Substitutions in a minibinder against a bacterial cold shock protein

The target was a bacterial cold shock protein, from a family known for binding single-stranded nucleic acids. Its site was a patch of exposed aromatic side chains on β-strands, bordered by charged residues and a long loop.

Target sequence: MKNATVKWFNAQKGYGFLTDSETKEDVFCHYSQLQMDGFKSLHENDMVEYELGTGAGKDSREQAINVKPILTMKMIEDSLKEDNLHIKTMKDGYGITKYQVVDGNNVLQTDENGMSFMELATYANFEIVEKSA

Starting minibinder, 77 residues: NPEISEKEIEDALFYILSNNPDGYISKKVLKRVREMFKGIDKEILEERLIKAAEDNFGEDFLKENPDLYEFFKALRQ

Computed backbone of the complex, before any changes:
């Protein structure tokens, strides 16, 4: 199993790209390979495990298969929602996506400059584990 | 030599896909692809990219992704 973060995923097109955590190469990901319940979609920065395999086309280049979500924006959102907390997405001065958490009255609970995805996950009490080869 | 390998075409195809998430024609991506195939007949490049997309994703892929097809046409200027 290989580890990746989602570079982008376009739910309307049904595909996107992962960035492999070790090689830093982009890997094509079709929605049919997502191992998840309900609507098959991903968000930028979601963490997944995957395998390299062949796609649906004849003589296709290797792409992501058996893509398993490990830590996703949806998991974090669902966890925060239990406490009536909601995520706000913002961009910093360099165009990097950052996250804030607000309560049911839209009162900011976190740093106004925003958190990284990993900081957001830690705020929501998710344990992030990396394994090296 | 202006020969184009199947690997070079596939690398370009996946580069184009990876860097056009919203379906617009990026000038940066267009310039990069033209640099990758400097000196190659642009009509041959377009034809090879279309074939590679069909080989990787099926004949209907470009019909479902007209933005990609328009990108390939833009390579011809």
């Amino acid at each position: 199993m290989k580890n990746a973060t989602v570079k982008w995923f376009n739910a309307q097109k049904g595909y996107g790209f992962l960035t492999d955590s070790e090689t830093k190469e982009d890997v094509f990901c079709h929605y049919s390979q997502l191992q998840m319940d309900g609507f098959k979609s991903l968000h930028e920065n979601d963490m997944v495990e995957y395998e390299l395999g062949t796609g649906a086309g004849k003589d296709s280049r290797e792409q992501a298969i058996n893509v398993k979500p490990i830590l996703t924006m949806k998991m974090i959102e669902d966890s925060l929602k239990e406490d009536n907390l909601h995520i706000k997405t913002m961009k910093d001065g360099y165009g990097i996506t950052k996250y804030q958490v607000v309560d049911g009255n839209n009162v900011l609970q976190t740093d106004e400059n925003g958190m990284s995805f990993m900081e957001l996950a830690t705020y929501a009490n998710f344990e992030i584990v990396e394994k090296s080869a | 030599n202006p020969e184009i390998s199947e690997k070079e075409i596939e690398d370009a195809l996946f580069y184009i896909l990876s860097n056009n998430p919203d379906g617009y024609i990026s000038k940066k991506v267009l310039k990069r692809v033209r640099e990758m195939f400097k000196g190659i007949d642009k009509e041959i490049l377009e034809e090879r990219l279309i074939k590679a997309a069909e080989d990787n994703f099926g004949e209907d892929f470009l019909k479902e992704n007209p933005d990609l097809y328009e990108f390939f046409k833009a390579l011809r200027q």

Target W8, Y15, F17 and F28 formed the aromatic patch, with K7, K13, D26 and the loop from A56 to R61 around it. The binder covered the patch with F14, L17 and S18 from helix 1, F57 from helix 3, and loop residues P21 and F61. Binder D11 and D67 formed salt bridges with target R61 and K13, respectively.

None of these binders was made or assayed, so all structures and binding effects are predictions. Each mutant was compared with its parent, the best design up to that point.

1. S18P with P21K left the modelled interaction about as strong as before. Binder S18 had hydrogen bonded to target K7, W8 and D26, whereas proline kept only the packing against F17. Binder K21 preserved the contact with target W8 and the backbone hydrogen bond to N10. New hydrogen bonds from binder L17 and N20 to target Y15 and K13 may have offset the losses. Neither substitution was kept.

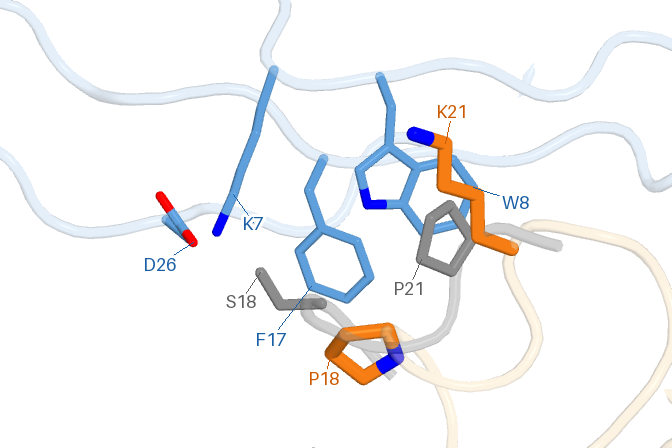
S18P and P21K beside target K7, W8, F17 and D26, with old side chains in gray, new ones in orange and target residues in blue. These views use one predicted model apiece and draw its polar contacts as dashes; a bond that most other predictions lack is treated as absent in the text.

2. Pairing P21F with G23D made no real difference to predicted binding. Phenylalanine met target W8 and N10 as proline had. In the same binder loop, D23 formed a salt bridge with target K13, which glycine had only grazed. An exposed ion pair may gain little because water already solvates both charges. The starting design remained the parent.

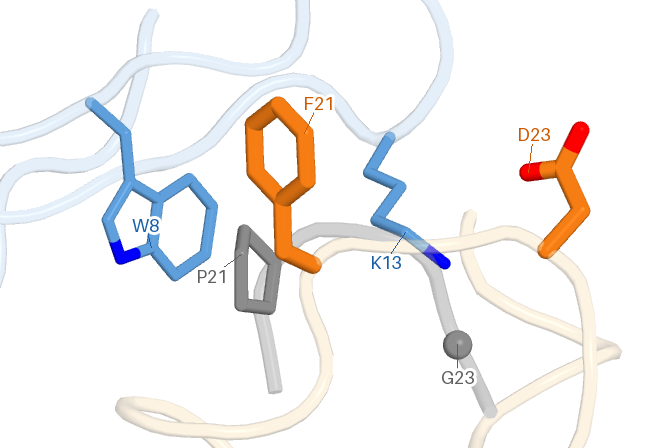
P21F and G23D with target W8 and K13.

3. F14Y and D67E gave a better predicted binder. In helix 1, tyrosine retained the packing against target F17 and R61 but lost F28 in this model. In helix 4, glutamate retained the salt bridge to target K13. The added hydroxyl may have suited the polar edge of the patch, or the longer acid may have reached the lysine more easily, but neither effect was isolated. Both substitutions were carried forward.

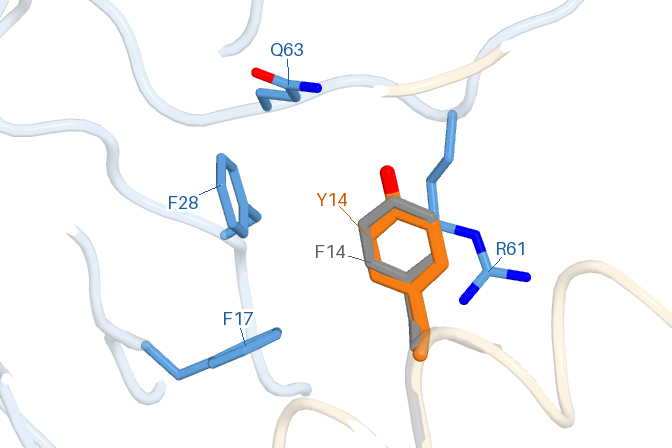
F14Y among target F17, F28, R61 and Q63.

4. With L17P and N56E, the modelled interaction became far weaker, and the binder could not be placed reliably. In the parent, L17 had rested on target F17, while N56 in helix 3 touched target S60 and hydrogen bonded to the R61 backbone. Proline may have distorted helix 1, and glutamate lacks asparagine's side-chain hydrogen bond donor. Either could have been responsible, and both were dropped.

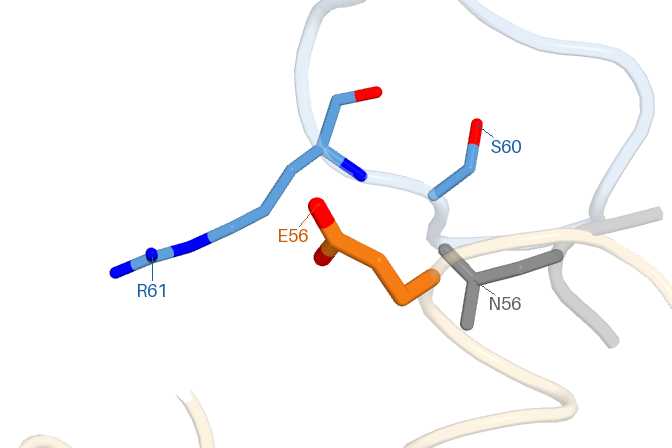
N56E next to target S60 and R61.

5. E10V plus S18L strengthened the modelled interaction. Binder E10 had only brushed the target loop, whereas valine packed against R61. Further along helix 1, leucine gave up serine's hydrogen bonds to target K7 and D26 and packed against both, keeping the F17 contact and the backbone bond to W8. This suggested that the carbon portions of charged side chains offered useful packing surface. The pair entered the parent together.

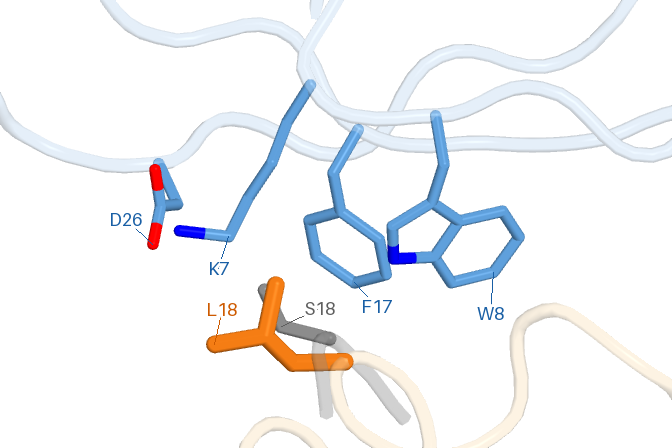
S18L with target K7, W8, F17 and D26.

6. The P21K, E67D mutant was about level with its parent as a predicted binder. Lysine kept the contacts with target W8 and N10, and the shorter acid still paired with target K13. Extra packing elsewhere, including binder F61 against target F28, brought no evident benefit, and the parent was retained.

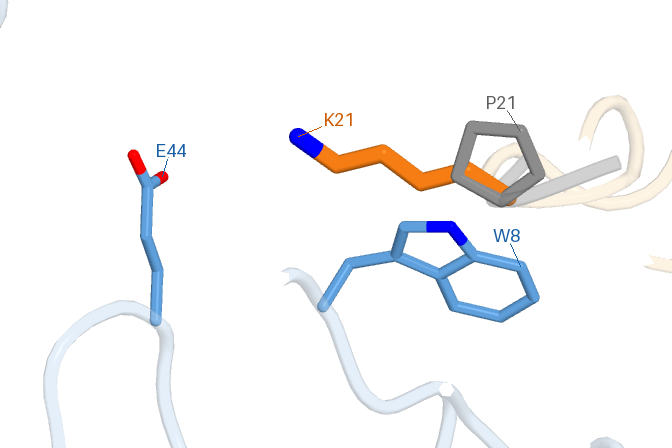
P21K with target W8 and E44.

7. L17V together with P21E produced a better predicted binder. Leucine had touched target F17 and F28, while valine lay against Y15 and F17. Glutamate kept proline's contacts with target W8 and N10. Elsewhere, binder N65 gained a hydrogen bond to target Y15, and binder Y14 lost a contact with target F28 that had reappeared in the parent. The smaller valine may have improved the fit around target Y15, though its effect was not separated from glutamate's. This mutant became the parent.

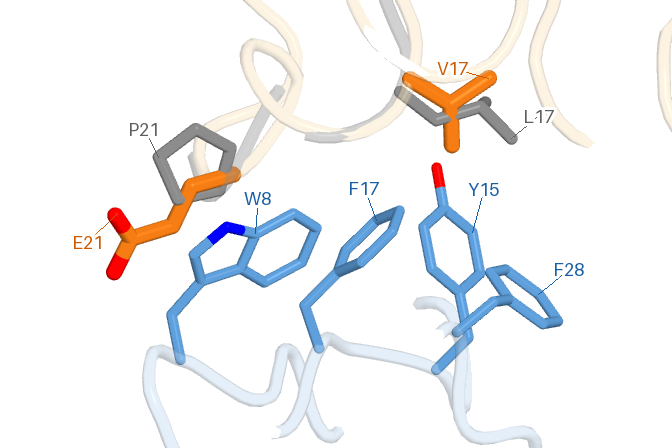
L17V and P21E beside target W8, Y15, F17 and F28.

8. After E21R and F61W, the strength of the modelled interaction was essentially unchanged. Arginine added a salt bridge to target E44 while preserving the W8 and N10 contacts, and tryptophan lay on target Y15 as phenylalanine had. The extra ion pair and larger ring offered no net advantage and were not adopted.

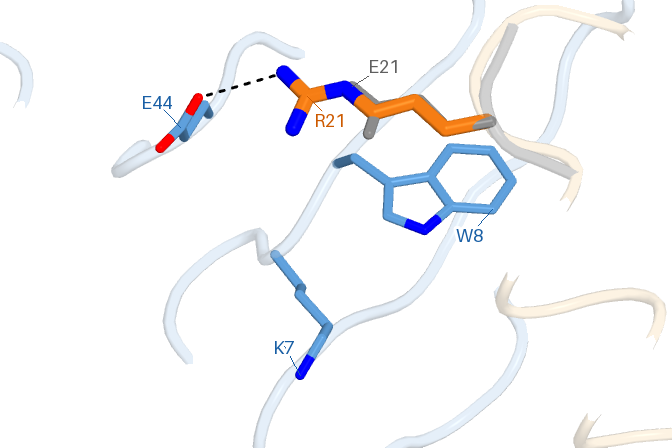
E21R with target K7, W8 and E44.

9. V10Y with L18K made a far poorer predicted binder. Tyrosine still packed against target R61. Lysine gained a salt bridge to target D26 but brought its positive charge close to target K7, and binder Y14 lost the hydrogen bond it made to target Q63 in the parent. Charge repulsion was a plausible cause, as was the added bulk at binder position 10. The parent stood.

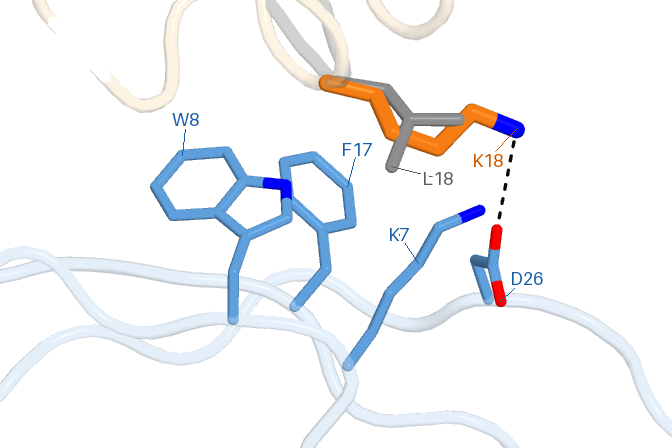
L18K among target K7, W8, F17 and D26.

10. L18F and N56S weakened the modelled interaction. Phenylalanine touched the same target residues as leucine. The shorter serine kept a backbone bond to target Q63 but lost the S60 packing and the hydrogen bond to the R61 backbone. Bonds from binder D55 to target D59 and binder N65 to target Y15 also disappeared. A looser hold on the target loop seemed likely, although crowding by the new ring could not be excluded. Both substitutions were discarded.

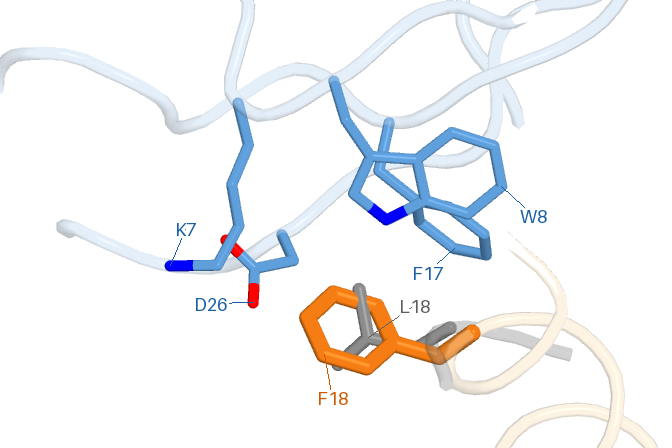
L18F with target K7, W8, F17 and D26.

11. When L18F was combined with E67A, the modelled interaction grew much weaker. Alanine removed the salt bridge to target K13, and binder N65 lost its hydrogen bonds to target K13 and Y15. Binder F18 kept its packing but lost the backbone bond to target W8. The missing acid probably mattered, but both mutants carrying L18F had fared poorly, so the ring may have contributed. The parent was kept.

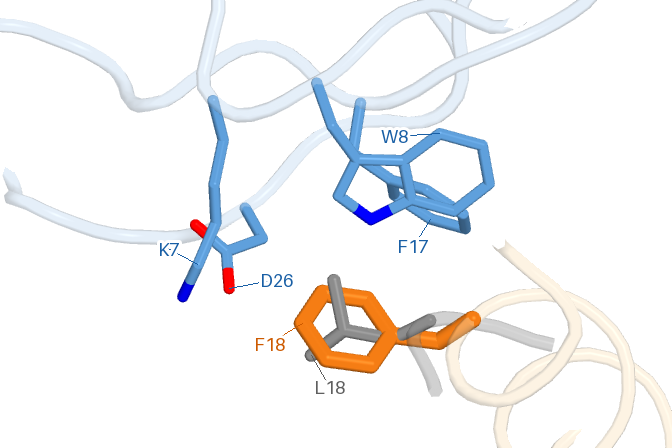
L18F, in the mutant also carrying E67A, beside target K7, W8, F17 and D26.

12. E21F plus E67D yielded a much poorer predicted binder. Both positions kept their contacts, with target W8 and N10 and with target K13, and each new residue had been tolerated in an earlier background. Some hydrogen bonds were lost elsewhere, including binder Y14 to target Q63 and binder N20 to target Y15, but the local contacts did not explain so large a decline. The pair was rejected.

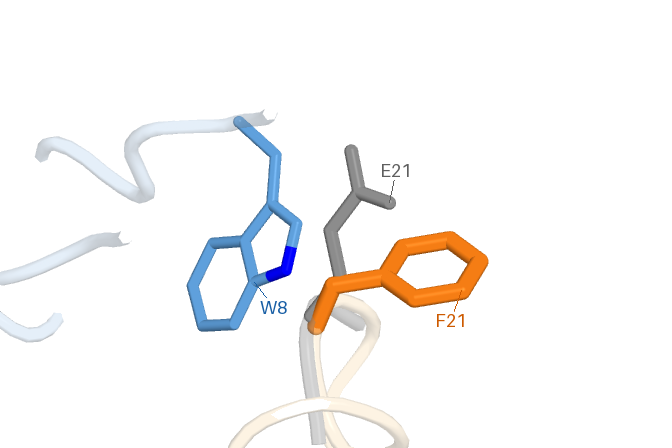
E21F against target W8.

13. The modelled interaction was far weaker with E21I and G58Q. Isoleucine preserved the contacts with target W8 and N10. Binder G58, in the loop after helix 3, had scarcely touched target G57, while glutamine reached target H30. Nearby, binder D55 lost its backbone pairing with target K58 and D59. Replacing glycine may have altered a turn that supported this pairing, though isoleucine could also have been at fault. Neither was retained.

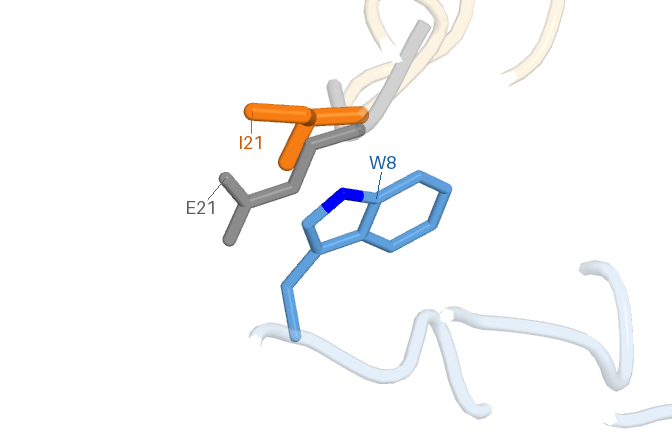
E21I beside target W8.

14. F57V and N65S gave a far poorer predicted binder, with no dependable model of the complex. In the parent, F57 had covered target F28, and loop residue N65 had hydrogen bonded to target K13 and Y15. Both replacements were shorter and may have failed to reach those partners. The parent stayed as it was.

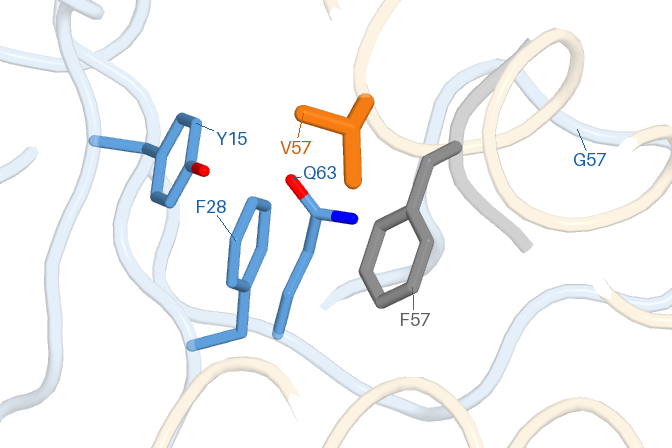
F57V with target Y15, F28, G57 and Q63.

15. Y14Q with F61L greatly weakened the modelled interaction and left the binder's placement uncertain. Binder Y14 had packed against target F17 and R61 and hydrogen bonded to Q63, while binder F61 had rested on target Y15. Removing both rings probably took away flat surfaces that matched the aromatic patch. The mutant was set aside.

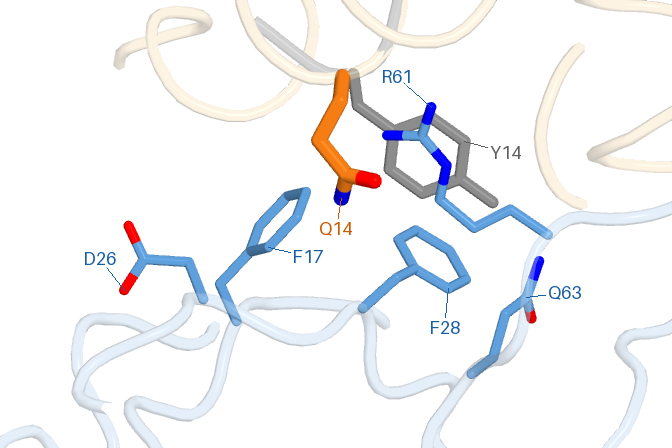
Y14Q, laid onto the parent's pose, with target F17, D26, F28, R61 and Q63.

16. N20D and E67W resulted in a much poorer predicted binder. In the loop after helix 1, aspartate kept the hydrogen bond to target Y15 and added W8 packing and a K13 salt bridge. Tryptophan replaced glutamate's salt bridge to target K13 with packing alone. Meanwhile, binder E21 lost target W8 and N10, and binder N65 lost target K13. The new contacts apparently could not replace the old arrangement, and the parent was retained.

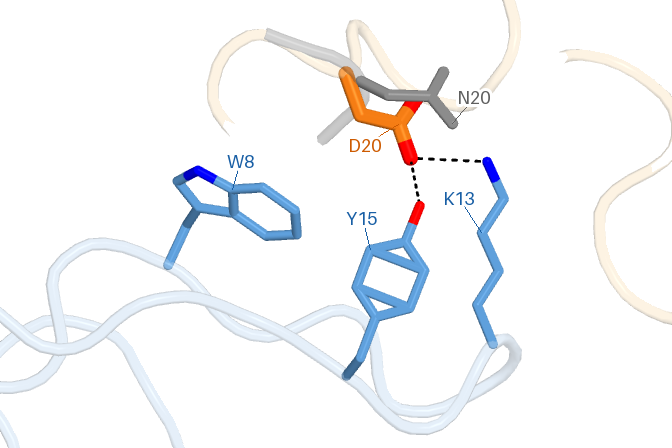
N20D with target W8, K13 and Y15.

The best design was mutant 7, a far better predicted binder than the start, with a confidently modelled interface. It carried E10V, F14Y, L17V, S18L, P21E and D67E.

Final sequence: NPEISEKEIVDALYYIVLNNEDGYISKKVLKRVREMFKGIDKEILEERLIKAAEDNFGEDFLKENPELYEFFKALRQ

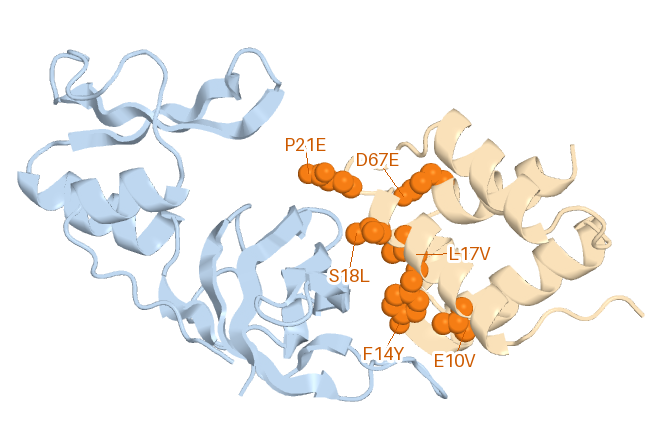
The whole final complex, with the target in pale blue, the binder in pale orange and side chains that differ from the start as orange spheres.

Because substitutions came in pairs, preferences at single positions remained inferences. The predictions favored aromatic residues at binder positions 14, 57 and 61, facing target F17, F28 and Y15, respectively. Along helix 1 they favored modest aliphatic side chains: V10 against target R61, V17 against target Y15 and F17, and L18 among target K7, F17 and D26. At the rim, the best model paired binder D11 with target R61, held target K13 with binder N65 and E67, and engaged the long target loop through binder D55 and N56. Binder position 21 met target W8 and N10 with many side chains, but in the final background glutamate or arginine looked safer than a hydrophobic residue.

The predictions disfavored binders with proline at 17, lysine or phenylalanine at 18, a replacement for N56 or G58, no acid at 67, or missing aromatic rings. No mutant that introduced a new salt bridge improved predicted binding.